# Shaping a nanobody against a Streptomyces DUF3253 protein

The target, a DUF3253 domain-containing protein from Streptomyces: MDFNITAQEEALLLRIREDLHAGSTPREDDLAAELGDEVRGRVRSLGARGWLVVRPAPDGTVYVEGLSSLAESALSNRRDVGDQ

The starting binder, a 125-residue nanobody (VHH): QVQLQESGGGLVQPGGSLRLSCAASGFTFRHYIMSWVRQAPGEGREWVSYIIARSGRAYYADSVKGRFTIARDNVKNTLYLLMDSLKSDDTAVYYCARVGFAADDVTNPDGYDVWGQGTQVTVSS

The site is mostly helical. It combines nonpolar target residues, including Ala7, Ala11, Leu12 and Leu35, with polar Gln8 and charged residues such as Glu10, Glu18 and Arg42. All structures and effects on binding described here are computed, and none is measured.

Each variant is compared with the template, the best design so far. Changes are always in the binder, and numbering is sequential along each chain rather than by an antibody scheme.

## Ile33 to Arg, Arg57 to His and Asp104 to Arg

Ile33 in CDR1 rests against target Ala7, Gln8 and Ala11. Arg57 in CDR2 forms a salt bridge with target Glu10, and Asp104 in CDR3 forms one with target Arg42. What happens when they become Arg, His and Arg, respectively?

Result: The variant ranks far worse and cannot be placed reliably on the target. Charge in a mostly nonpolar patch, lost pairing with Glu10 and repulsion from Arg42 could each contribute, but their effects cannot be separated.

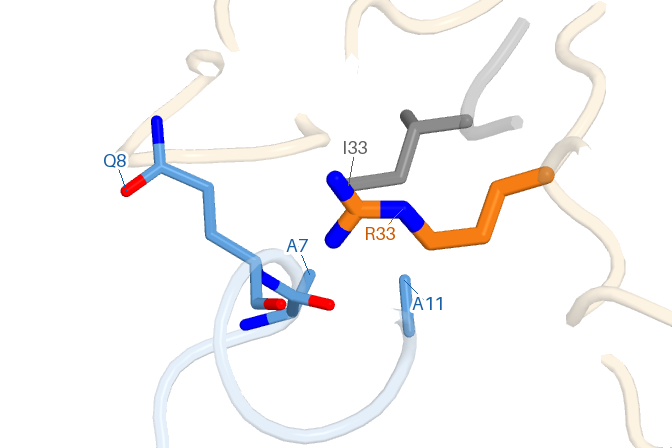
Ile33 to Arg, with the old side chain gray, the new one orange, and target Ala7, Gln8 and Ala11 blue. Only one of the repeated predictions is pictured each time, with dashes for its possible hydrogen bonds; the discussion ignores those that don't recur across predictions.

## Arg30 to Gly

Arg30 in CDR1 makes a salt bridge with target Glu18. How does Gly, which has no side chain, fare there?

Result: It ranks worse, and the binder's position becomes uncertain. Losing the charge pair is a likely cause, though Gly may also loosen the loop.

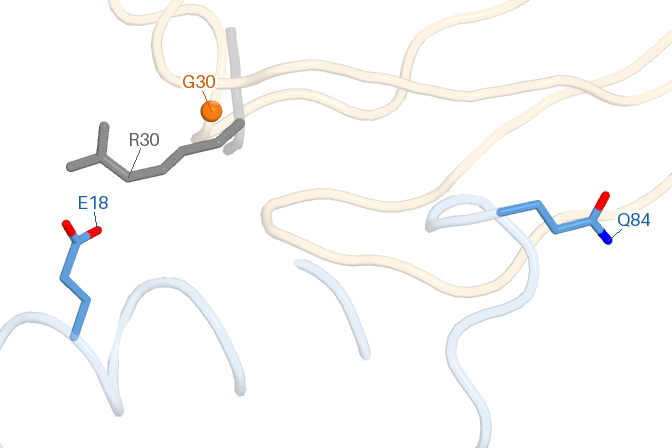
Arg30 to Gly, with target Glu18 and Gln84.

## Asn108 to Asp

Asn108 in CDR3 has no lasting contact with the target. What does negatively charged Asp do in its place?

Result: The ranking is about level, and the template stays. Asp makes no consistent contact either, which probably explains the indifference.

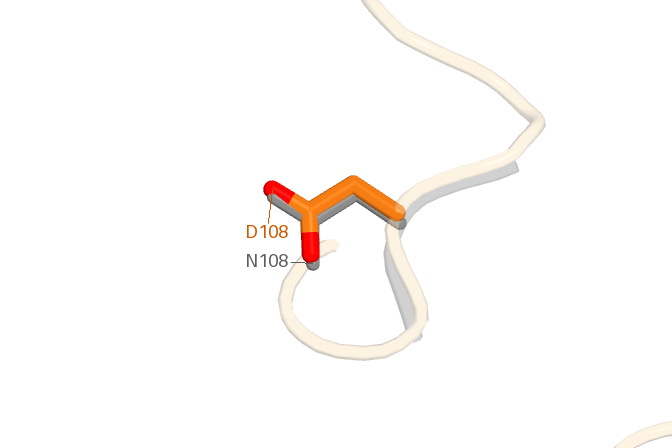
Asn108 to Asp, with no target residue near enough to draw.

## Arg30 to Ser

What if Arg30, the partner of target Glu18, becomes small, polar Ser?

Result: This variant also ranks worse, with no dependable placement. Since Ser is less flexible than Gly, the shared loss of a long, positive side chain is the simpler explanation for both.

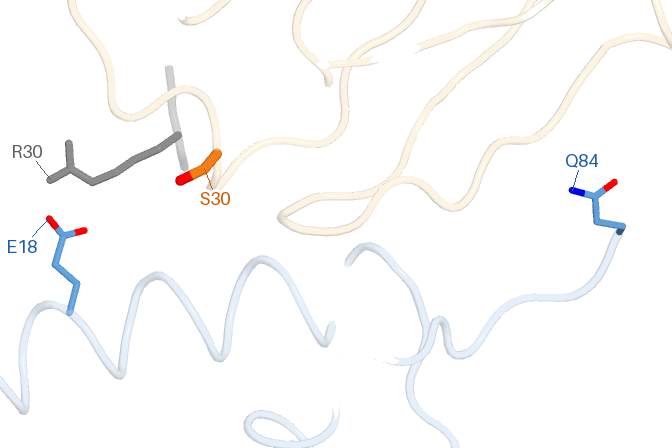
Arg30 to Ser, with target Glu18 and Gln84.

## Arg54 to Glu

Arg54 in CDR2 sits near another positive residue, target Arg17. What follows from reversing its charge with Glu?

Result: The variant ranks better and becomes the template. Glu54 lies against target Leu14, although it also approaches the like charge of target Glu18, and binder Tyr50 loses contact with target Ala7. Relief from Arg17 and the new packing may outweigh those costs.

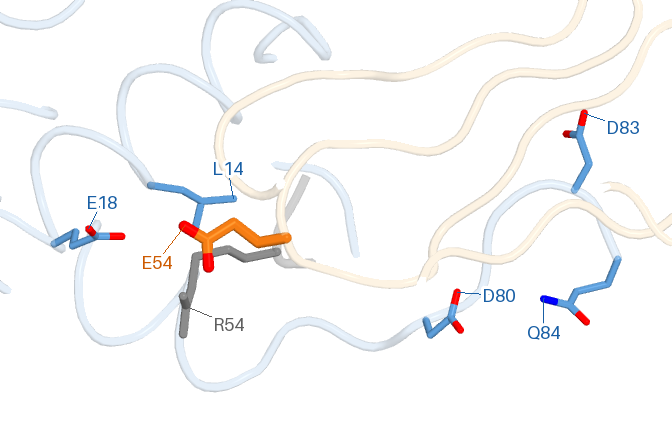
Arg54 to Glu, with target residues including Leu14 and Glu18.

## Asp110 to Ala

Asp110 in CDR3 has no regular partner on the target. How does small, neutral Ala compare?

Result: The two rank about the same, so Asp stays. Neither engages the target steadily, suggesting that this charge matters little to the interface.

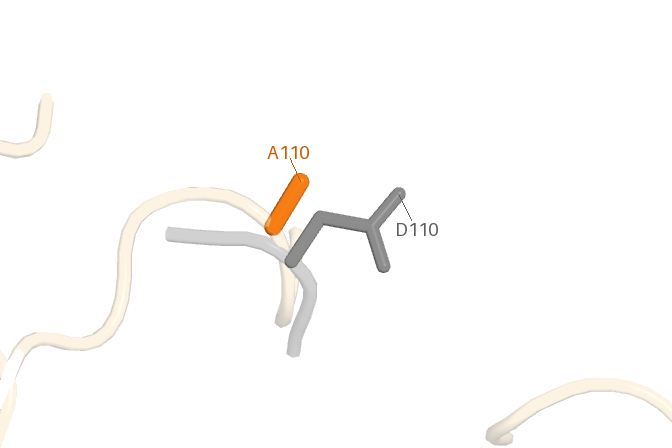
Asp110 to Ala, with no target residue close enough to show.

## Tyr32 to Trp, Glu54 to Met and Asn108 to Asp

Tyr32 in CDR1 only grazes target Leu35, Glu54 lies by target Leu14 and Glu18, and Asn108 has no steady partner. What comes of changing them to Trp, Met and Asp, respectively?

Result: The combination ranks far better, and all three changes enter the template. Trp32 packs against Leu35, Met54 meets Leu14 and Glu18, and Asp108 remains unengaged. Binder His31 gains hydrogen bonds to target Arg15 and Glu34, and its packing shifts from Glu18 to Glu34.

The larger ring probably covers Leu35 more fully, while neutral Met keeps the Leu14 contact without repelling Glu18. This variant alone cannot divide the credit.

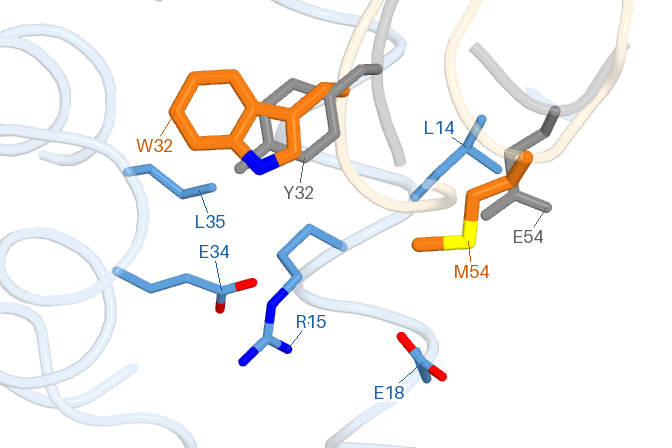
Glu54 to Met and Tyr32 to Trp, with target Leu14, Arg15, Glu18, Glu34 and Leu35.

## Trp32 to Tyr

Trp32 now rests on target Leu35. What happens if it returns to Tyr while Met54 and Asp108 remain?

Result: The reversal ranks far worse. Tyr only brushes Leu35, and binder His31 loses its hydrogen bond and packing with target Glu34. This isolates Trp32 as important to the template, probably through both its own contact and support for its neighbour.

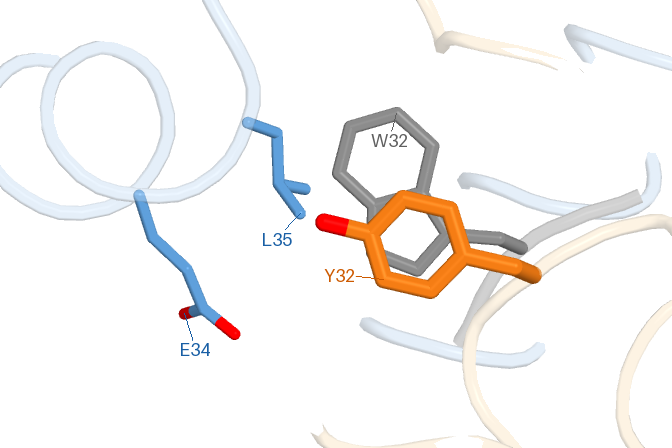
Trp32 to Tyr, with target Glu34 and Leu35.

## Arg57 to Gln

In this template, Arg57 lies along target Arg78 and Arg79 and hydrogen-bonds to the Arg78 backbone, bringing like charges close. How does neutral Gln fare?

Result: It ranks far worse. Gln keeps the hydrogen bond and packing with Arg78 but loses Arg79, and binder Phe101 loses contact with target Ala11 and Leu12. Arg's longer reach may help seat the whole binder, outweighing any repulsion.

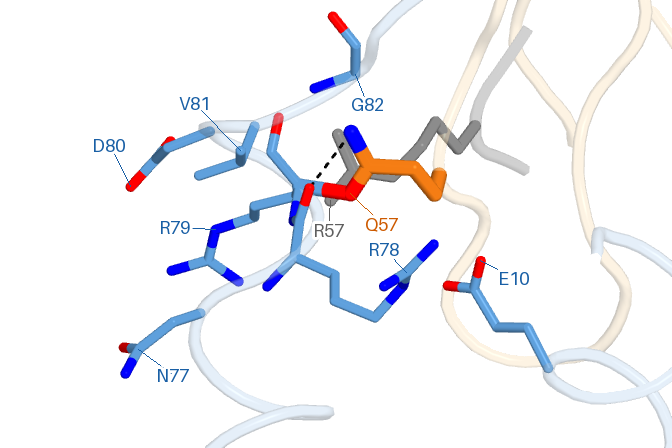
Arg57 to Gln, with target Glu10 and the stretch from Asn77 to Gly82.

## Phe101 to Asp

Phe101 in CDR3 nestles among target Gln8, Ala11, Leu12 and Leu35, and its backbone hydrogen-bonds to target Arg42. What is the effect of Asp here?

Result: The variant ranks far worse, and no trustworthy arrangement of the complex emerges. A short, charged side chain probably leaves this largely nonpolar pocket unfilled and is costly to remove from water.

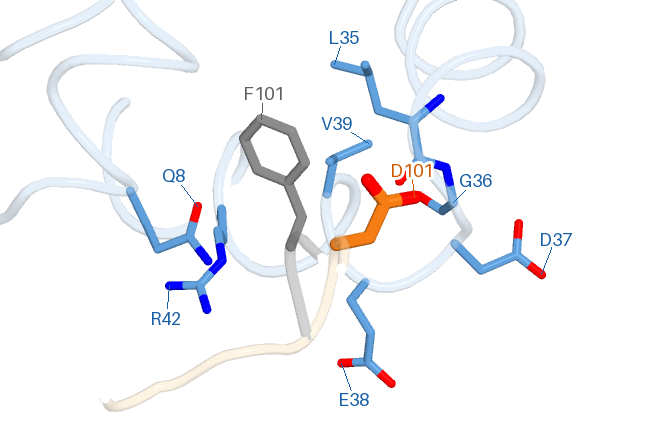
Phe101 to Asp, overlaid on the template's pose, with target residues including Gln8, Leu35, Val39 and Arg42.

## Asp104 to Ser

Asp104 pairs its negative charge with target Arg42. What does polar but uncharged Ser do there?

Result: Ser ranks far worse and finds no steady partner. Binder His31, Trp32 and Phe101 also lose packing with target Glu34, Leu35 and Ala11, respectively. The salt bridge therefore seems to steady the interface well beyond its own position.

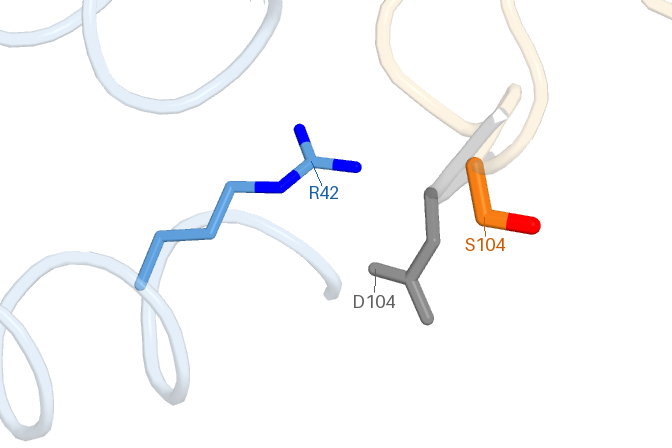
Asp104 to Ser, with target Arg42.

## Trp32 to Met

Trp32 presents a broad ring to target Leu35. How does flexible, nonpolar Met compare?

Result: This change ranks far worse. Met scarcely reaches Leu35, and binder His31 no longer packs against target Glu34. Taken with Tyr, it suggests that Trp's size and shape matter beyond being aromatic or hydrophobic.

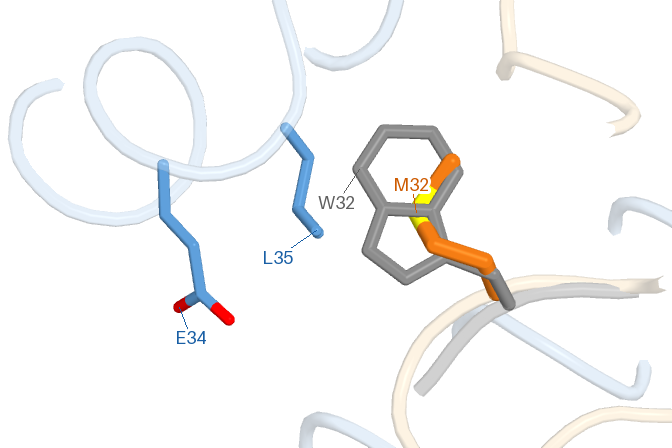
Trp32 to Met, with target Glu34 and Leu35.

## His31 to Tyr

His31 in CDR1 hydrogen-bonds to target Arg15, Glu18 and Glu34. What happens with the larger ring of Tyr?

Result: The variant ranks worse. Tyr lies against target Arg15, Glu34 and Leu35 but keeps only the hydrogen bond to Glu18. His, whose ring nitrogens can donate and accept hydrogen bonds, appears better suited to this patch of mixed charges.

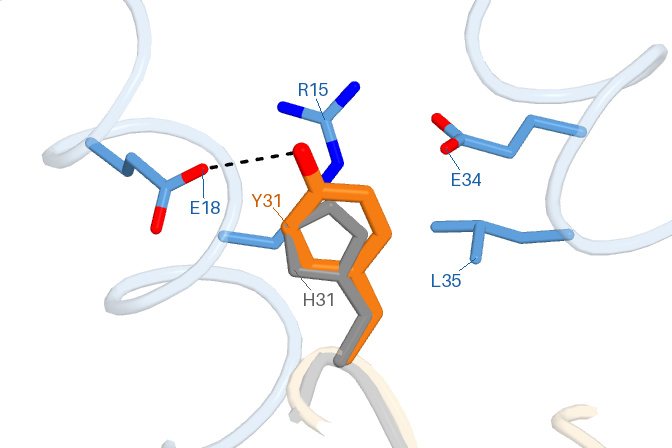
His31 to Tyr, with target Arg15, Glu18, Glu34 and Leu35.

## Ala53 to Ile

Ala53 in CDR2 touches target Ala11. What does bulkier, branched Ile bring?

Result: It ranks better and joins the template. Ile53 itself has no steady target contact, but binder Ile52 now meets Ala11, Ser55 hydrogen-bonds to target Glu10, and His31 regains packing with target Glu18. The benefit may be indirect, through a shift in the loop's shape.

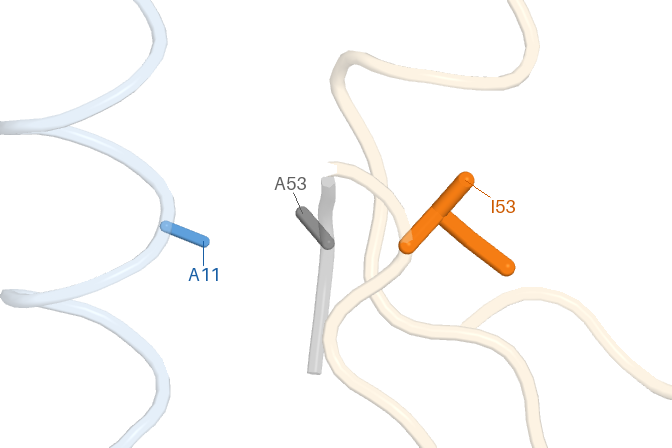
Ala53 to Ile, with target Ala11.

## Thr28 to Leu

Thr28 in CDR1 makes only glancing contact with target Glu34. How does the longer, nonpolar Leu fare?

Result: The ranking is essentially unchanged, and Thr stays. Leu also just skims Glu34, while binder Tyr60 in the framework loses contact with target Gln84. Position 28 seems too peripheral for this change to matter.

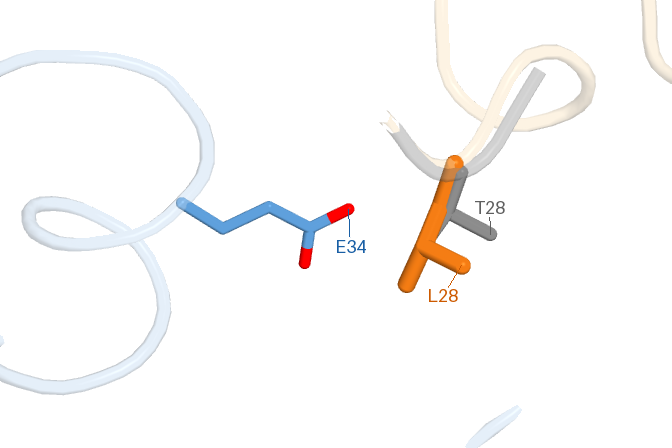
Thr28 to Leu, with target Glu34.

## Ala103 to Gly

Ala103 in CDR3 hydrogen-bonds through its backbone to target Gln8 and Arg42. What happens when Gly removes its methyl group?

Result: The variant ranks about level, so Ala remains. Gly keeps those bonds, which need no side chain, and that probably explains the tolerance. Elsewhere, binder Phe101 gains packing with Arg42 and Tyr60 loses it with target Gln84.

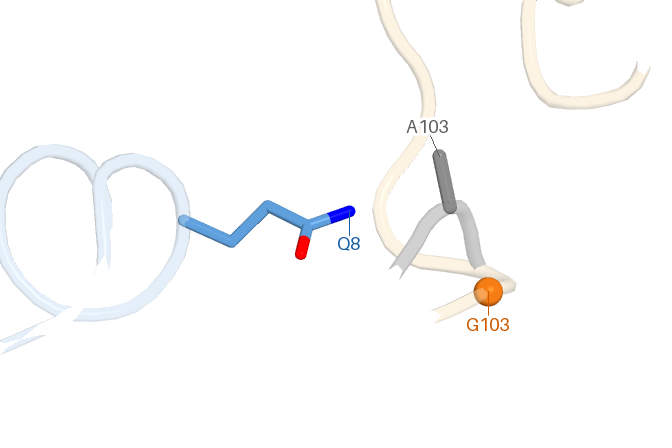
Ala103 to Gly, with target Gln8.

## Trp32 to Ile, Ile33 to Phe and Ala102 to Tyr

Trp32 contacts target Leu35, Ile33 covers target Ala7, Gln8 and Ala11, and Ala102 in CDR3 touches target Glu38. What if they become Ile, Phe and Tyr, respectively?

Result: Together they rank far worse, leaving the binder's placement unresolved. Losing Trp32 fits the earlier results, and the added rings may crowd the interface, but no single change can be blamed.

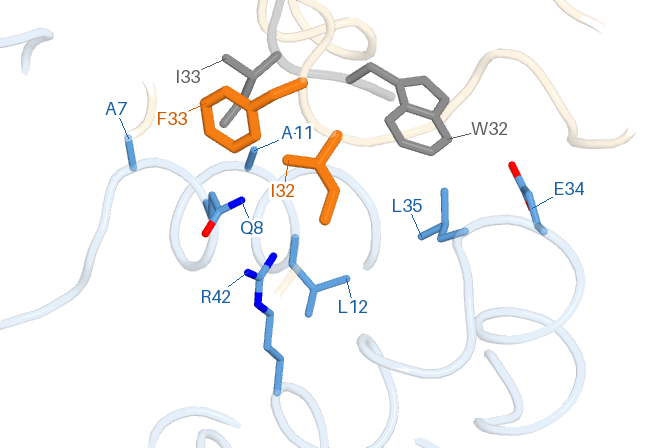
Ile33 to Phe and Trp32 to Ile, with target residues including Ala7, Gln8, Ala11 and Leu35.

## The final design

The best design overall: QVQLQESGGGLVQPGGSLRLSCAASGFTFRHWIMSWVRQAPGEGREWVSYIIIMSGRAYYADSVKGRFTIARDNVKNTLYLLMDSLKSDDTAVYYCARVGFAADDVTDPDGYDVWGQGTQVTVSS

It carries Tyr32 to Trp, Ala53 to Ile, Arg54 to Met (by way of Glu) and Asn108 to Asp. It ranks far better than the start, and its interface is predicted with confidence.

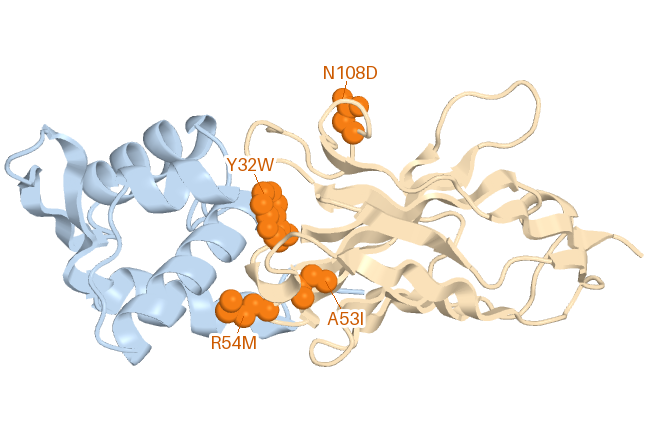
The final complex, with the target pale blue, the binder pale orange and side chains that differ from the start as orange spheres.

## What does this target want from a binder?

The predictions favor large rings on the target's nonpolar surface: binder Trp32 on Leu35, and Phe101 among Ala11, Leu12, Leu35 and Val39. Binder Ile33, Ile52 and Val106 cover the area around target Ala7, though none is tested alone.

Around this core, they favor matched polar partners. Binder Arg30 pairs with target Glu18, Asp104 pairs with Arg42, and His31 hydrogen-bonds to Arg15, Glu18 and Glu34. Binder Arg57 reaches both target Glu10 and the backbone of Arg78 and Arg79. Also in CDR2, Ile is favored over Ala at 53, and neutral Met54 plausibly suits target Leu14, although its own contribution is not isolated.

Binder positions 28, 103, 108 and 110 tolerate the changes tried. The predictions argue against shrinking Trp32, putting Asp at 101 or Tyr at 31, keeping Arg at 54, and replacing the charged residues at 30, 57 or 104 with shorter, neutral ones.